Researcher: The binder covers a hydrophobic helix and neighbouring polar loops on its target, an SRPBCC family protein from an Actinomycetes bacterium.

The target sequence is: MSRVSARVELPTARIPQVEELWYDRERWPAFIEGLRSVVVREGPYPEPGARTVWESVSTGRGRVEEEVVAYAPGASQELAVSDPQLTGRQCVRFEARPGGGPGVRVTLELDYRLRKRGPVAAVVDLVFVRRAQAAALERTLLRLRAALKDGEW

The starting three-helix minibinder is: SDLVPDIINYIREFLPDPSEMSEEELNEEAKNYKAALKEAAKELGMSDEEYEEYEEEFDSLVDEAFAAVRNQ

Modeller: Every structure and outcome here reflects a computed view of the interface rather than a laboratory measurement.

Researcher: What do the binder changes Leu44→Ile and Leu61→Phe do?

Modeller: Predicted affinity decreases sharply. In helix 2, Leu44 touches target Ala122, Val123 and Leu126, whereas isoleucine, branching nearer the backbone, reaches only Val123. Phe61 in helix 3 settles against target Val124 and Phe128, apparently without compensating.

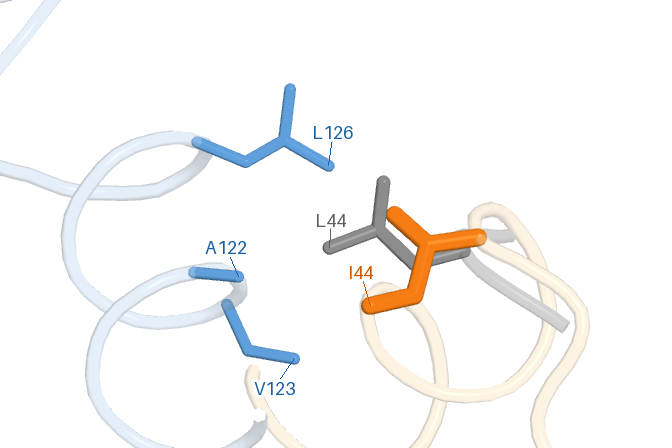
Leu44→Ile beside target Ala122, Val123 and Leu126, with the old side chain gray, the new orange and target residues blue. In every panel, a dashed line is a polar contact in that particular model; a bond that most other predictions lack is treated as absent in the text.

Researcher: And Glu13→Asp with Leu44→Pro?

Modeller: This scores far below the start, with no reliable placement on the target. Aspartate shortens the helix 1 side chain that forms a salt bridge with target Arg139, and proline may disrupt helix 2.

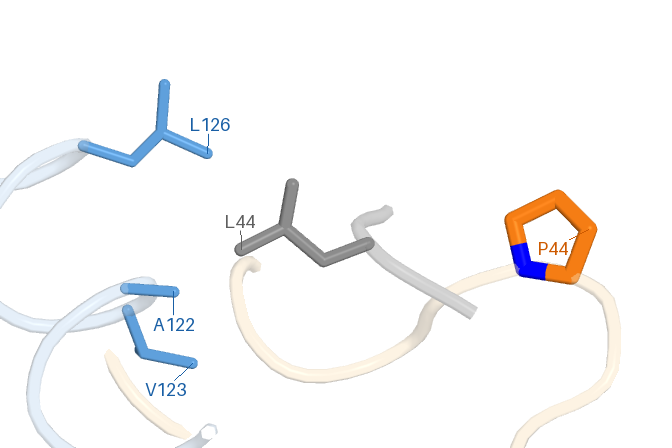
Leu44→Pro, laid onto the earlier pose, near target Ala122, Val123 and Leu126.

Researcher: What about Tyr10→His, Glu13→Asp and Glu43→Pro?

Modeller: It is a far poorer predicted binder, again of uncertain pose. Originally Tyr10 meets target Phe128 and Arg131, while Glu43 only grazes target Leu126. Proline inside helix 2 is a plausible culprit, but its effect isn't isolated.

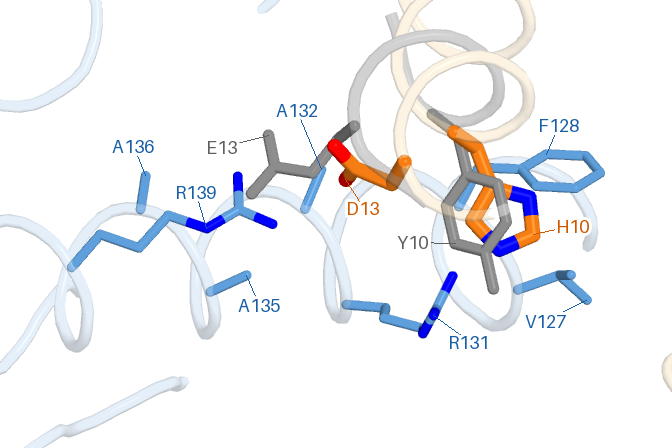
Tyr10→His and Glu13→Asp near target Phe128, Arg131 and Arg139.

Researcher: How do Leu37→Phe and Ala41→Val fare?

Modeller: Predicted affinity decreases greatly, and no dependable pose emerges. In helix 2, Leu37 nestles among target Val123, Val124, Val127 and Phe128, and binder Ala41 meets that same Val123. This patch may lack room for added bulk.

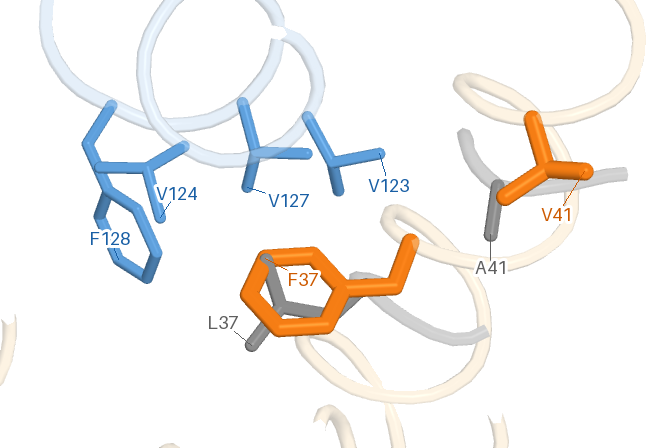
Leu37→Phe and Ala41→Val with target Val123, Val124, Val127 and Phe128.

Researcher: The next round pairs Tyr10→Asn with Glu43→Asp.

Modeller: It scores below the start. Asn10 keeps target Phe128 but loses Arg131, and Asp43 makes no lasting contact. Binder Phe14 also loses target Ala132 and Ala135, suggesting a looser fit along helix 1.

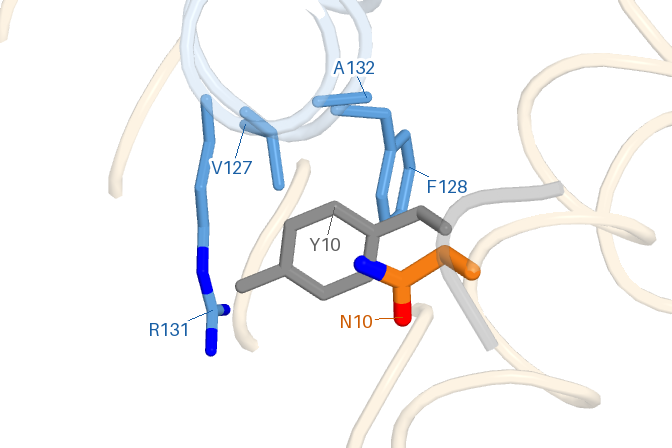
Tyr10→Asn near target Phe128 and Arg131.

Researcher: And Tyr10→Trp with Tyr54→Phe?

Modeller: That is expected to be a much weaker binder. Trp10 touches only target Phe128, while Phe54 in helix 3 retains target Pro119 and Val120. Binder Leu3 and Pro5 lose contacts, so the larger ring may displace helix 1.

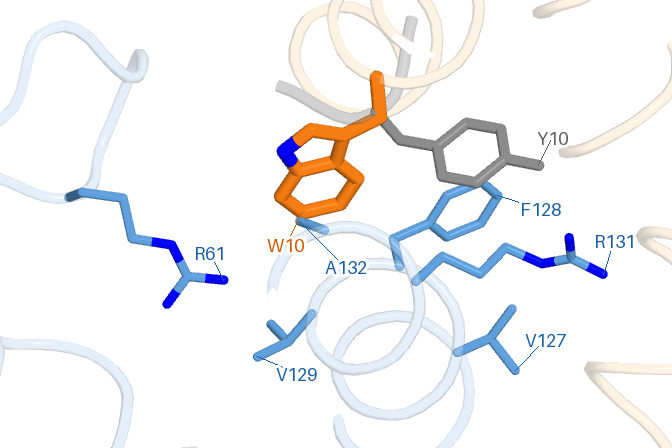
Tyr10→Trp near target Arg61, Phe128 and Arg131.

Researcher: What comes of Arg12→Tyr and Tyr54→His?

Modeller: Predicted affinity increases, and this becomes the working design. In helix 1, position 12 trades a hydrogen bond with target Thr59 for contact with Ser58. His54 keeps target Val120 but loses Pro119. A tyrosine ring may suit the target's loop, though neither change is tested alone.

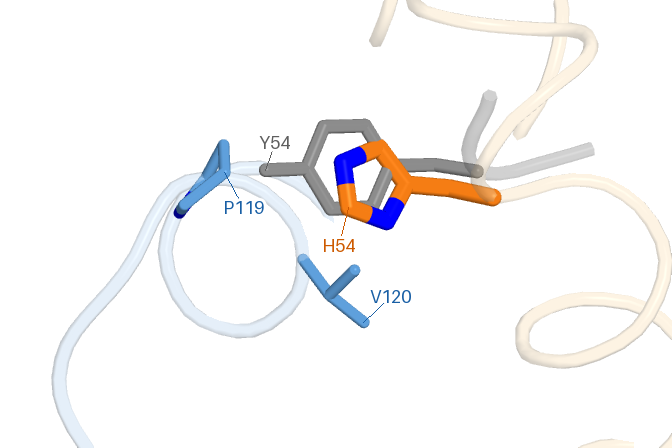
Tyr54→His beside target Pro119 and Val120.

Researcher: From there, what about Asn9→Trp, Tyr33→Phe and Glu57→Phe?

Modeller: The variant scores far below the working design. Position 9 extends its reach from target Gly60 to Arg61, Ala132 and Gln133. Phe33 and Phe57 keep target Phe128 and Val120, respectively. However, binder Leu37 loses target Val124 and binder Ala41 loses target Val123, so the gains may cost central packing.

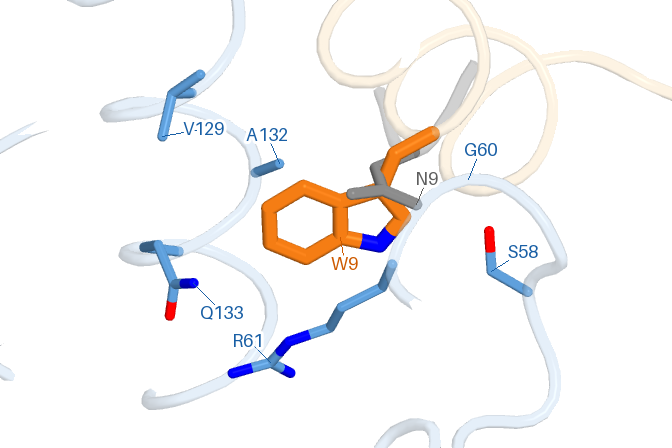
Asn9→Trp among target Gly60, Arg61, Ala132 and Gln133.

Researcher: And Phe14→Leu with Leu37→Ile?

Modeller: They make a much poorer predicted binder. Leu14 exchanges target Ala135 for Phe128, and Ile37 loses target Val124. Both stay hydrophobic, which suggests that shape matters along this target helix.

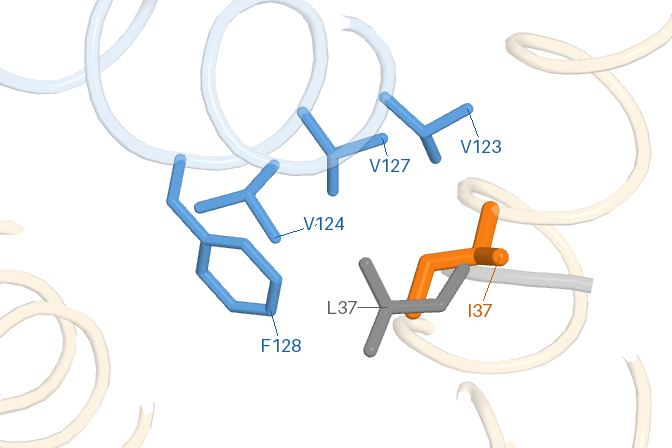
Leu37→Ile beside target Val123, Val124, Val127 and Phe128.

Researcher: What happens with Asp6→Tyr and Ala40→Trp?

Modeller: Predicted affinity decreases steeply. Tyr6 keeps target Gln85 and Val129, adding Leu86 and a hydrogen bond to Asp83. Trp40 reaches target Val127 as well as the original Leu126. Yet binder Leu3, Pro5 and Tyr10 lose contacts, perhaps because the large rings shift helix 1.

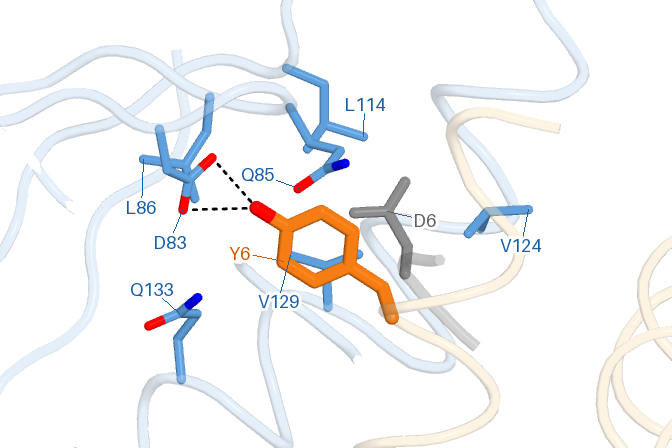
Asp6→Tyr near target Asp83, Gln85, Leu86 and Val129.

Researcher: How about Leu3→Phe with Phe14→Leu?

Modeller: This is expected to be a far weaker binder. Phe3, early in helix 1, keeps leucine's partners, target Lys116, Val120, Ala121 and Val124. Leu14 retains target Arg131 but loses Ala132 and Ala135, a stretch that a flat ring may cover better.

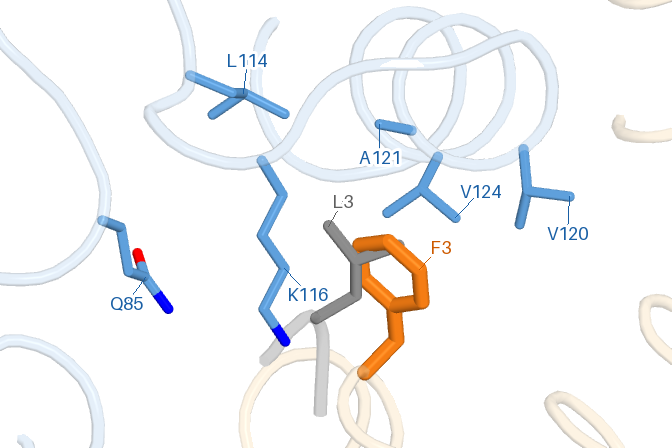
Leu3→Phe among target Lys116, Val120, Ala121 and Val124.

Researcher: And Asp6→Tyr together with Glu13→Asp?

Modeller: That round scores far below the working design. Tyr6 retains target Val129 and Gln85, hydrogen-bonding to the latter. Asp13 preserves the salt bridge to target Arg139 but loses the backbone hydrogen bond there and contact with Glu33, Ala132 and Ala135. Glutamate's length may matter alongside its charge.

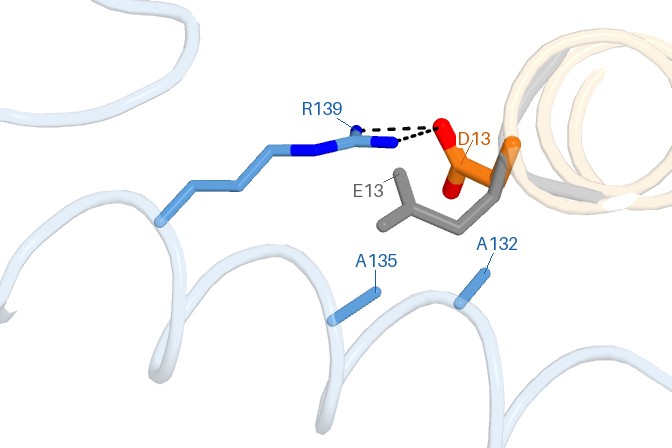
Glu13→Asp, with the old binder laid onto the new pose, near target Ala132, Ala135 and Arg139.

Researcher: What do Asp6→Gly and Tyr10→His give?

Modeller: A better predicted binder, which becomes the working design. Gly6 gives up side-chain contact with target Gln85 and Val129 and makes a backbone hydrogen bond to Gln85. His10 keeps target Phe128 and Ala132 but loses Arg131. Smaller residues may let helix 1 settle more comfortably. His10 also appears in round three, so that poor result may stem from its companions or background.

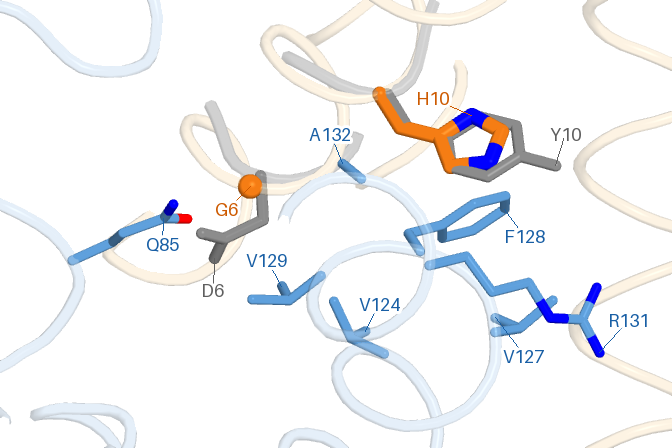
Tyr10→His and Asp6→Gly near target Gln85, Phe128, Val129 and Ala132.

Researcher: Next come Ile8→Val and Asn27→Asp.

Modeller: Predicted affinity is essentially unchanged, so neither is kept. Valine touches target Gly60 as isoleucine does, and position 27 in helix 2 has no persistent target partner either way.

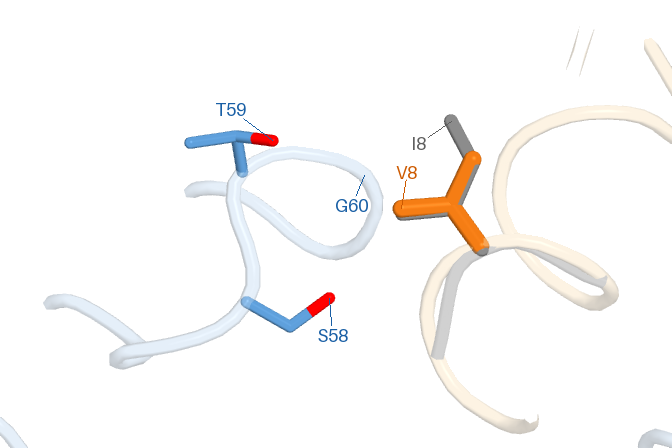
Ile8→Val beside target Ser58, Thr59 and Gly60.

Researcher: What about Ser1→Asp, Pro5→Ile and Asn9→Gln?

Modeller: This scores above the working design and replaces it. Position 1, previously unengaged, forms a salt bridge with target Lys116. Ile5 adds target Arg61 and Gln85 to proline's Gly60 contact. Gln9 stays against target Arg61, while its hydrogen bond moves from Ser58 to Gln85. Charge pairing and fuller loop coverage could both contribute.

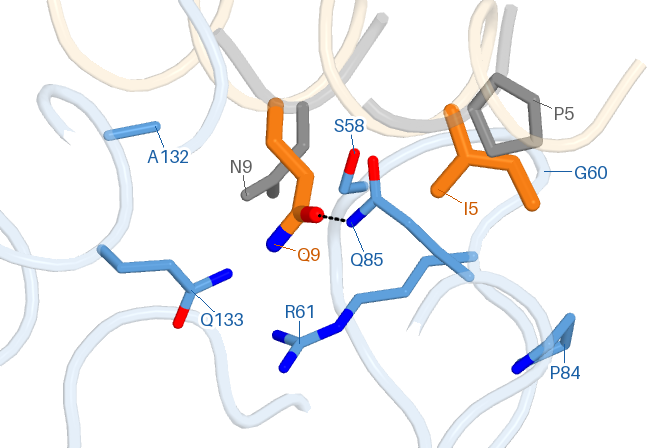
Asn9→Gln and Pro5→Ile near target Ser58, Gly60, Arg61 and Gln85.

Researcher: And Ile5→Glu with His54→Lys?

Modeller: Predicted affinity decreases sharply. Glu5 keeps only target Gly60, losing Arg61 and Gln85, while Lys54 still meets target Val120. Binder Ile8 and Tyr12 both lose target Thr59, suggesting that a nonpolar side chain at position 5 helps seat helix 1 against the loops.

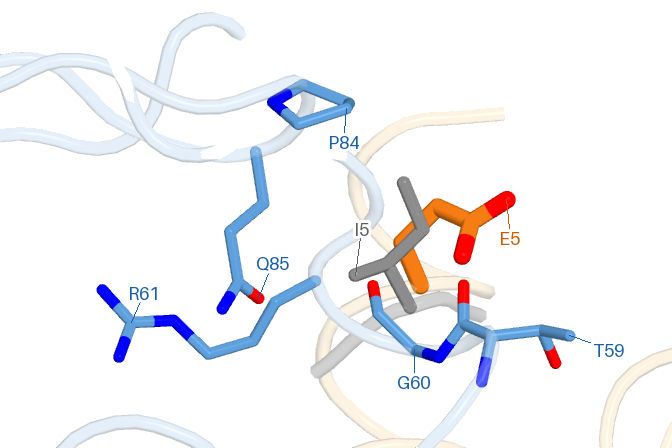
Ile5→Glu near target Thr59, Gly60, Arg61 and Gln85.

Researcher: Which design comes out best overall?

Modeller: The one carrying Ser1→Asp, Pro5→Ile, Asp6→Gly, Asn9→Gln, Tyr10→His, Arg12→Tyr and Tyr54→His. It is a far better predicted binder than the start, with a confidently modelled interface.

Its sequence is: DDLVIGIIQHIYEFLPDPSEMSEEELNEEAKNYKAALKEAAKELGMSDEEYEEHEEEFDSLVDEAFAAVRNQ

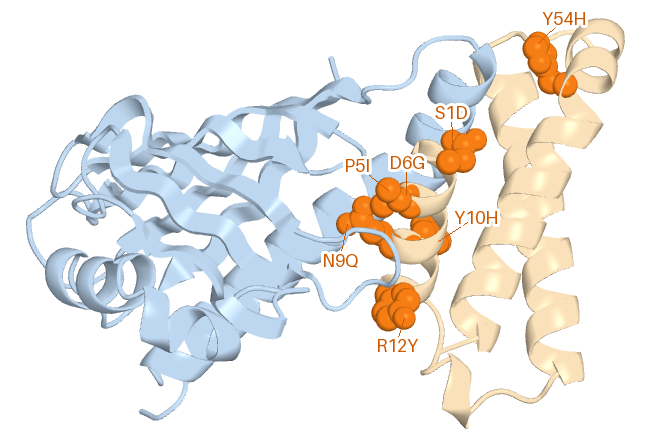
The final complex, with the target pale blue, the binder pale orange and side chains that differ from the start as orange spheres.

Researcher: So what does this target want from a binder?

Modeller: The predictions favor closely fitted hydrophobic cover for the target helix from Val120 to Phe128, supplied by binder Leu3, Ile7, Tyr33, Leu37, Ala41, Leu44 and Phe58. Farther along, they favor the ring of binder Phe14 and the long acidic side chain of Glu13, paired with target Arg139.

Toward the target's loops, they favor an acid at binder position 1, isoleucine at 5, glycine at 6, and hydrogen-bonding glutamine and tyrosine at 9 and 12. Compact histidines at 10 and 54 fit beside target Phe128 and Val120.

They disfavor designs with proline inside helix 2, beta-branched residues at 37, 41 or 44, shorter replacements at 13 or 14, tyrosine at 6, or tryptophan at 9, 10 or 40, even when new contacts appear. Because every round combines changes, each preference for a single position remains an inference.